# Designing a minibinder for an acidic, partly hydrophobic site on a Leptolyngbya boryana protein

This site mixes two kinds of chemistry. Nonpolar side chains and prolines, which gain from burial, lie beside aspartates and glutamates, which are costly to strip of water. A binder has to accommodate both on one surface. The target is the uncharacterized 14.6 kDa protein in the sodA1 3' region of Leptolyngbya boryana, and the binder is an 81-residue minibinder that meets it with two helices.

Target sequence: MQTLAQMDILVVDDDPDTRDLLRFMLEDEGAIVTVAPNAKEALSLLERELPKLLVSDVAMPEMDGFELIGRVRELPKGETLPAIALTAYAREEDRQAALRSGFNDYLTKPVDPLELIRLVQQYCLAFPPDA

Starting design: SEVTIRIEFTGDDPEQLRQAIEEILKIAEYLGLEIKVTVEGDTVKITIEGLSPYRAKAIRQYVYIIARTLGLKVEVKITED

Predicted complex (target, then binder):
């Protein structure tokens, strides 16, 4: 059973291997995945149409994920968009920083595909697709 | 049609090689895949058959991430069954 069928997910990461892994794992579960290699392209996409879920790296050059999520929270309907941060740091302070910046949850890098799927399913089930 | 992925990790730290095997085993168990593992000196060879091309690409990307994270050399080949 594809648990993410028709879920529109935006993945933002400047590492092409991570982008490809996340795309493949989520698409295997039925999601419609859009990728962006940086926050600027991600924001351009988000200003046109919000996905059901945002998954974004924090440590990106020029505009980082904290600035990205701050901008997203200012968009129409962006204040309630589920968003998961990808962070290199697993400390409690790093988790709190992601949440204070506007993310709903986080995953540590290197991304464990099983944790990715579990967490994405959690937020997609709590935020079902448009009918 | 289905494909086979062949992965070779090479490194001089046996613990890093062991950890690479464990990471591949985790995703294989999740996907219900059987794998063949052979250890030859400083090289670990992993073979997974019967994959969709889509799943083989996902495993390849995860393998590249594992190798980079653990400081291992890696070769990956995907061939039709």
């Amino acid at each position: 059973m594809q648990t993410l069928a028709q879920m529109d997910i935006l993945v933002v990461d400047d590492d092409p291997d991570t982008r490809d892994l996340l795309r493949f794992m989520l698409e295997d579960e039925g999601a419609i995945v859009t990728v962006a290699p940086n926050a600027k392209e991600a924001l351009s996409l988000l200003e046109r149409e919000l996905p059901k879920l945002l998954v974004s790296d924090v440590a990106m050059p020029e505009m980082d994920g904290f600035e990205l999520i701050g901008r997203v929270r200012e968009l129409p309907k962006g204040e309630t968009l589920p968003a998961i941060a990808l962070t290199a740091y697993a400390r409690e302070e790093d988790r709190q920083a992601a949440l204070r910046s506007g993310f709903n949850d986080y995953l540590t890098k290197p991304v464990d595909p099983l944790e990715l799927i579990r967490l994405v399913q959690q937020y997609c089930l709590a935020f079902p697709p448009d009918a | 049609s289905e494909v086979t992925i062949r992965i070779e990790f090479t490194g001089d730290d046996p613990e890093q090689l062991r950890q690479a095997i464990e990471e591949i085993l985790k995703i294989a168990e999740y996907l219900g895949l059987e794998i063949k593992v052979t250890v030859e000196g400083d090289t670990v060879k992993i073979t997974i058959e019967g994959l969709s091309p889509y799943r083989a690409k996902a495993i390849r990307q995860y393998v590249y991430i594992i190798a980079r994270t653990l400081g291992l050399k890696v070769e990956v080949k995907i061939t039709e069954d």

All structures and binding outcomes here are computed predictions rather than measurements.

## Design 1: Q61L

Leucine replaces Q61 in the binder's second helix, where glutamine hydrogen-bonds to target D17 and rests against D20, L21 and F24. As a result, predicted affinity is neither gained nor lost.

Leucine touches the same residues without the hydrogen bond, so extra nonpolar contact may offset the lost polar one. The starting design stays.

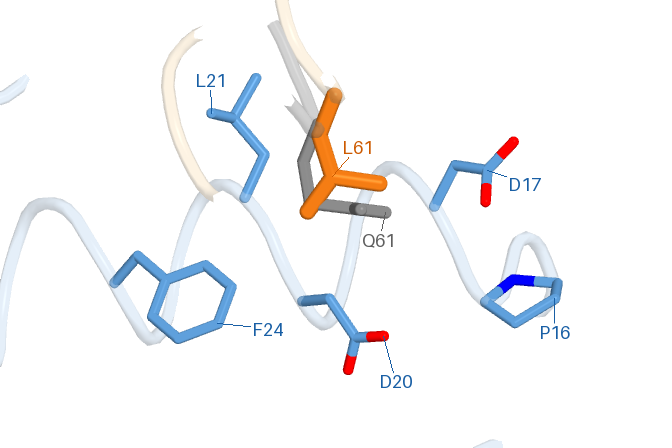
Q61L, with the old side chain in gray, the new one in orange, and target P16, D17, D20, L21 and F24 in blue. The close-ups each come from a single predicted structure, whose polar contacts are dashed; a bond that most other predictions lack is treated as absent in the text.

## Design 2: R68Y

Binder R68, in the second helix, forms salt bridges with target D15 and D17 and here becomes tyrosine. Set against the starting design, the variant's predicted binding is far inferior.

The model cannot place this binder with confidence. A neutral ring probably cannot replace a positive charge between two carboxylates, and R68 is kept.

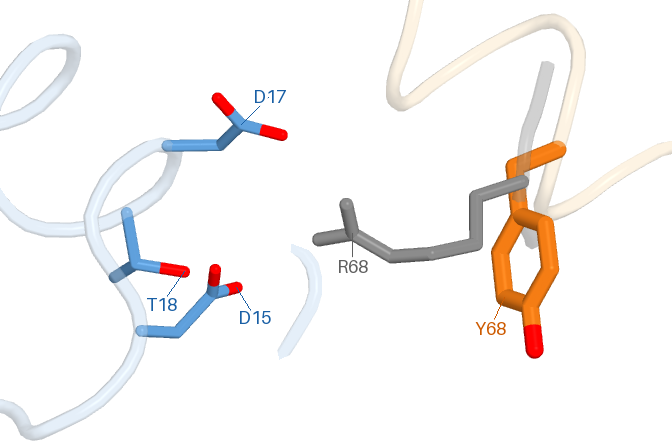
R68Y beside target D15, D17 and T18.

## Design 3: Q61H

Histidine replaces binder Q61, the hydrogen-bond partner of target D17 and neighbor of D20, L21 and F24. The model suggests that Q61H enhances recognition of the target.

Histidine hydrogen-bonds to both D17 and D20, while binder L31 and R55 pick up contact with target F24. A compact polar ring may fit these aspartates better, though the shifts around it could also contribute. This becomes the best design so far.

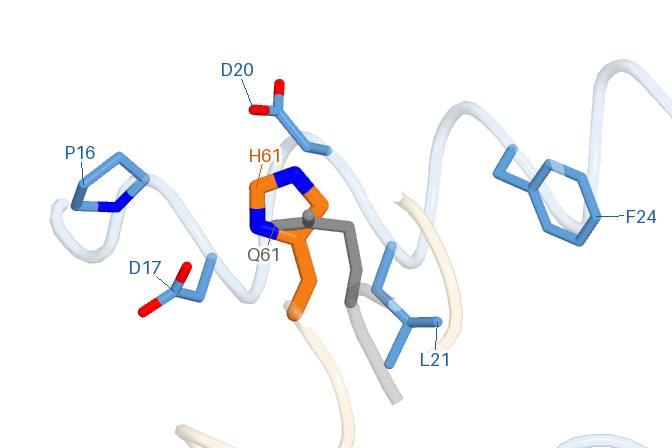
Q61H among target P16, D17, D20, L21 and F24.

## Design 4: Y30R

Arginine replaces Y30 in the binder's first helix, where tyrosine hydrogen-bonds to target E29 and lies against P113, L114 and I117. Predicted engagement of the target wanes sharply.

No reliable binding arrangement emerges. Although the target is acidic, this patch is largely nonpolar and probably suits a ring better than a charge. Y30 stays.

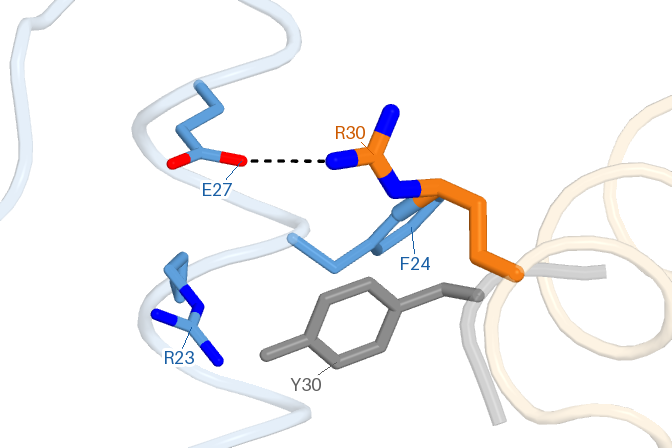
Y30R, with the previous binder overlaid on the new pose, near target R23, F24 and E27.

## Design 5: R68H

Histidine takes the place of binder R68, which pairs with target D15 and D17. With this mutation, much of the predicted affinity is lost.

The binder's placement is uncertain. Histidine is shorter than arginine and mostly uncharged at neutral pH, so, like tyrosine, it likely leaves the aspartates without a countercharge. The mutation is dropped.

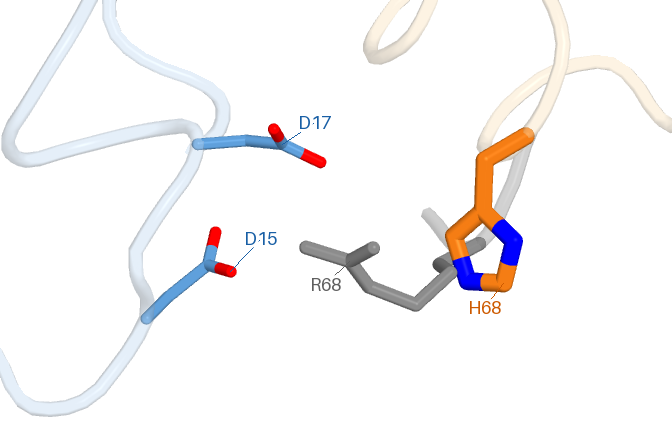
R68H beside target D15 and D17.

## Design 6: Y30K

Binder Y30, which contacts target E29, P113, L114 and I117, becomes lysine. Compared with the best design so far, modelled binding is far inferior.

The prediction again settles on no trustworthy complex. Together with Y30R, this suggests that a possible salt bridge to target E29 does not repay the loss of the ring. Tyrosine is retained.

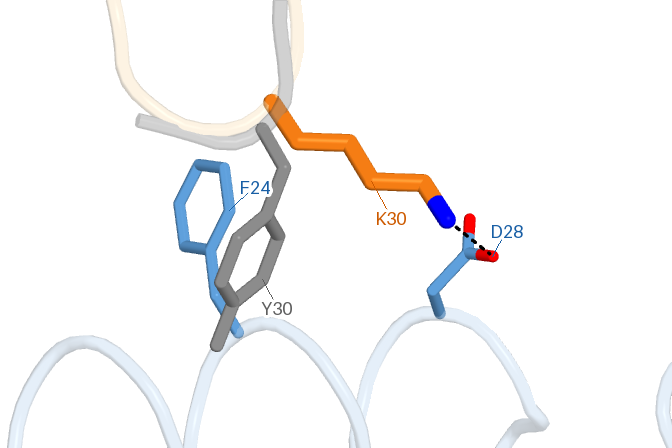
Y30K, with the previous binder overlaid on the new pose, near target F24 and D28.

## Design 7: E23F

Phenylalanine replaces binder E23, a first-helix residue that only grazes target P110. The model suggests that E23F greatly enhances recognition.

The new ring sits against P110. Binder Y62 also reaches that proline and hydrogen-bonds to the backbone of target V111, while binder Y30 adds a hydrogen bond to target D28. Aromatic rings stack well on proline, which plausibly secures this loop, and removing a negative charge near an acidic surface may help. E23F is carried forward with Q61H.

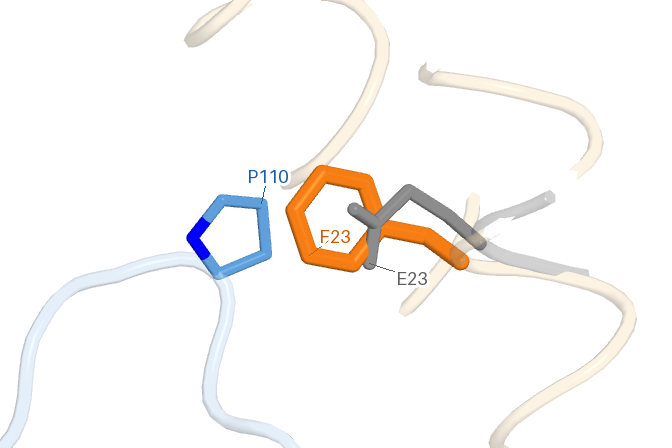
E23F next to target P110.

## Design 8: Y54T and A58W

Binder Y54 and A58, both in the second helix and both touching target F24, become threonine and tryptophan. Modelled engagement falls steeply.

T54 contacts target D28, and W58 spreads over L21, F24 and M25, but binder F23 loses target P110. The bulky tryptophan may lever the binder away from the loop, although neither mutation is tested alone. Both are discarded.

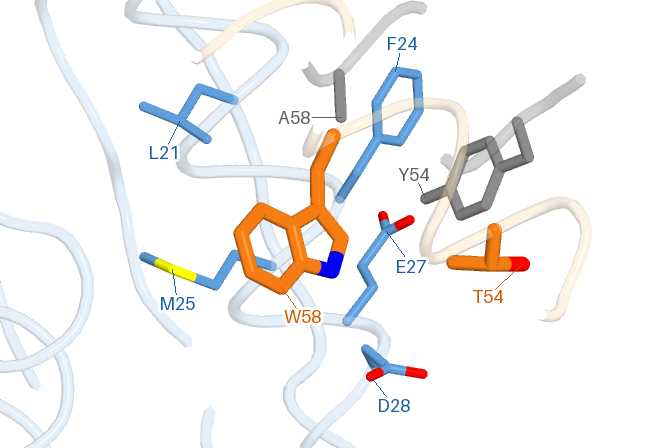
A58W and Y54T with target L21, F24, M25, E27 and D28.

## Design 9: K26N and Y62L

Asparagine replaces first-helix K26, which forms a salt bridge with target D112. Leucine replaces second-helix Y62, which touches target L21 and P110 and bonds to the V111 backbone. As a result, a large share of predicted affinity is lost.

The model finds no dependable pose. The pair removes a charge and a hydroxyl-bearing ring that hold the same target loop, a likely cause that cannot be divided between them. Neither is kept.

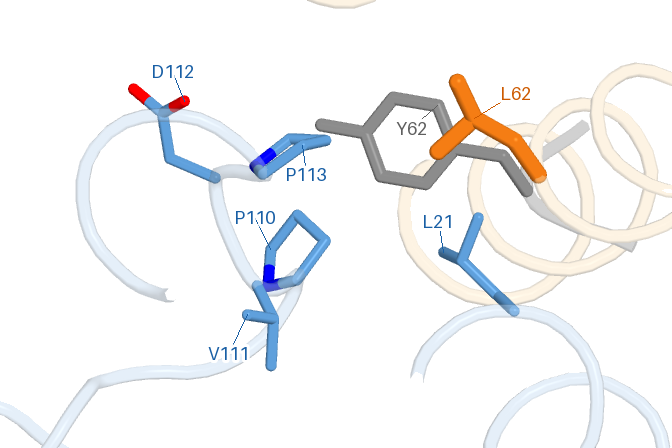
Y62L with target L21, P110, V111, D112 and P113.

## Design 10: Y54K and H61N

Binder Y54, against target F24, becomes lysine, and H61, hydrogen-bonded to target D17 and D20, becomes asparagine. Set against the best design so far, predicted binding is indistinguishable.

K54 still touches F24, so that contact needs no ring. N61 touches D17 without either hydrogen bond. Those bonds may be dispensable, or the added positive charge may compensate; the contacts do not settle which. The best design so far is unchanged.

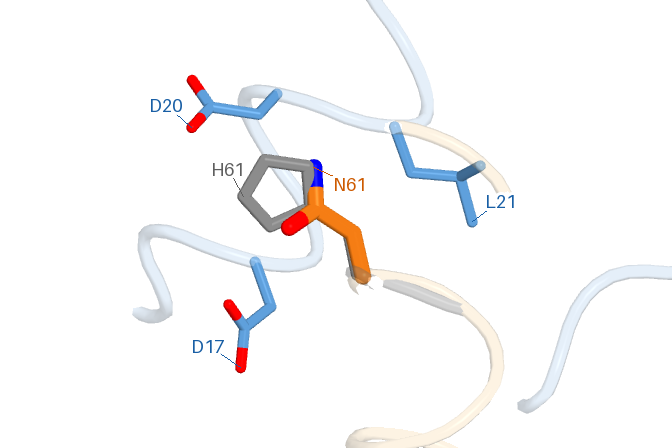
H61N beside target D17, D20 and L21.

## Design 11: Y54R and Y64R

Arginines replace two tyrosines of the binder's second helix, Y54 against target F24 and Y64 against target D17. The model suggests that the pair improves recognition.

Each arginine keeps the old contact and adds a salt bridge, R54 to target D28 and R64 to D17. Their long chains apparently preserve packing while delivering charge to the acidic edges, though neither can be credited alone. Both are carried forward.

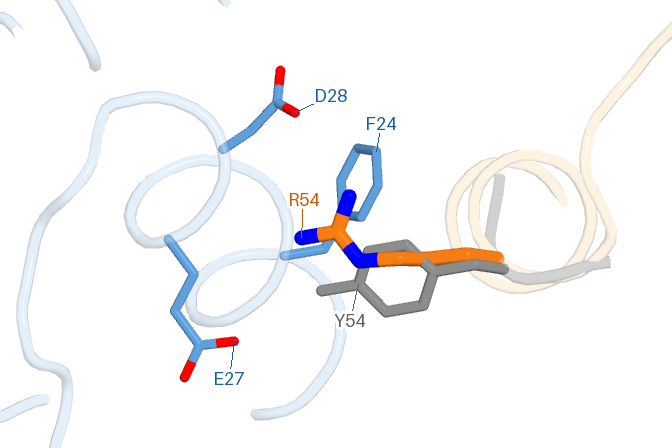
Y54R beside target F24, E27 and D28.

## Design 12: L31Y and R54L

First-helix L31, touching target F24, becomes tyrosine, and binder R54, touching F24 and paired with target D28, becomes leucine. Predicted engagement persists essentially unchanged.

Y31 only brushes target M25 and D28, and L54 lies against F24 and D28. Binder R55 takes over the salt bridge to D28, which may explain why R54 is not missed. Neither mutation is adopted.

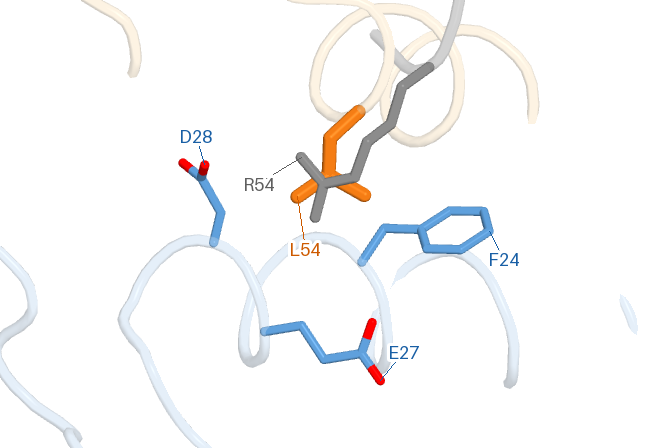
R54L beside target F24, E27 and D28.

## Design 13: K26R and Y30F

Arginine replaces binder K26, the partner of target D112. Phenylalanine replaces binder Y30, which covers target P113, L114 and I117 and hydrogen-bonds to target E29 and the M25 backbone. With these mutations, predicted affinity declines.

R26 keeps the salt bridge and F30 the nonpolar contacts, but both hydrogen bonds disappear. Binder Y62 also loses target P110 and P113, and R54 its bridge to target D28. The missing hydroxyl is a plausible cause, though the larger arginine could also disturb the loop. The pair is set aside.

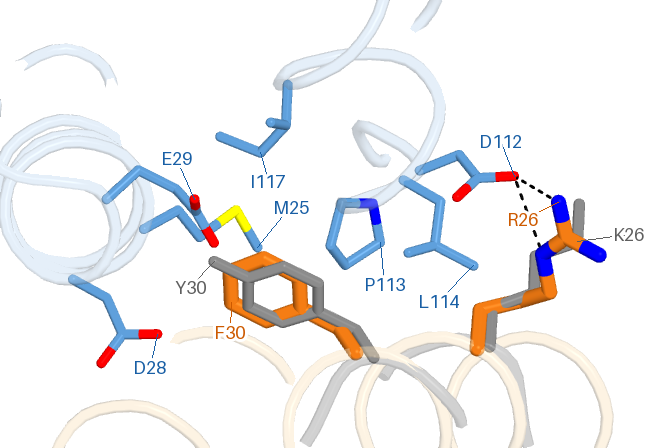
Y30F and K26R with target M25, D28, E29, D112, P113, L114 and I117.

## Design 14: F23M

Methionine replaces binder F23, which rests on target P110. Against the best design so far, computed binding is far inferior.

M23 still touches P110, but binder Y62 and I65 lose it, and Y62 also loses target P113. Since methionine is uncharged too, the benefit of E23F probably depends on the ring and the packing it supports, beyond the removal of glutamate. F23 stays.

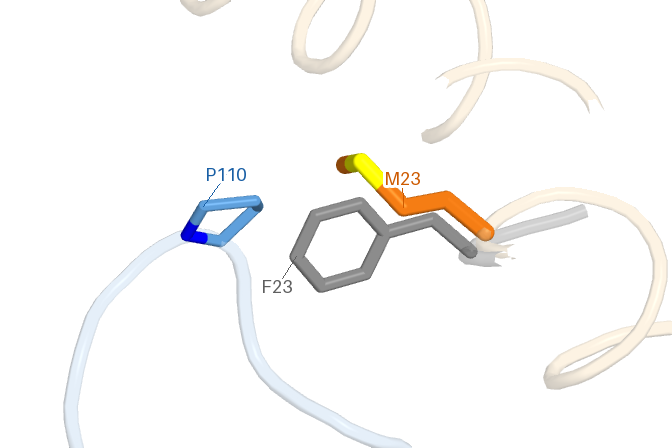
F23M next to target P110.

## What the target asks of a binder

The best design overall is design 11, which carries E23F, Y54R, Q61H and Y64R. It is predicted to bind far better than the starting design, and its interface is modelled with confidence.

Final sequence: SEVTIRIEFTGDDPEQLRQAIEFILKIAEYLGLEIKVTVEGDTVKITIEGLSPRRAKAIRHYVRIIARTLGLKVEVKITED

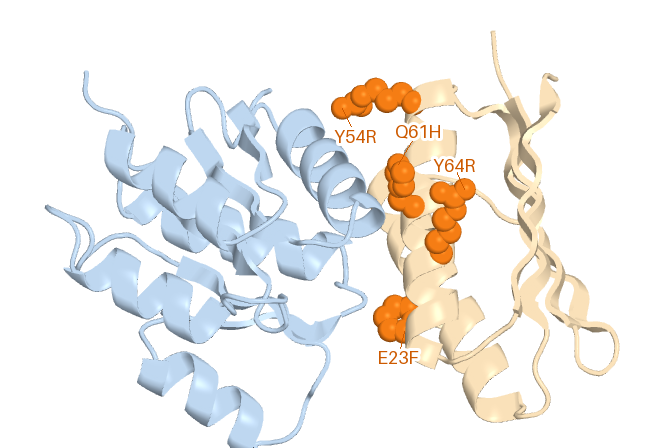
The final complex, with the target in pale blue, the binder in pale orange, and side chains that differ from the start as orange spheres.

The predictions favor aromatic rings over the target's proline-containing loop and the helix after it: phenylalanine at binder position 23 against P110, and tyrosine at 30 against P113, L114 and I117. They also favor keeping binder Y62 and K26 on that loop, although this evidence comes from paired mutations.

At the acidic edges, they favor arginine at binder position 68, facing target D15 and D17, and arginines at 54 and 64 taken together. Position 54 appears flexible, accepting lysine or leucine in paired changes. Histidine is preferred to glutamine at 61, but that position is also fairly tolerant.

The changes to avoid, by these predictions, are neutral rings at 68, positive charges at 30, glutamate or methionine at 23, and tryptophan at 58 combined with threonine at 54. Positive charge is favored where it meets the target's carboxylates and leaves the aromatic contacts intact.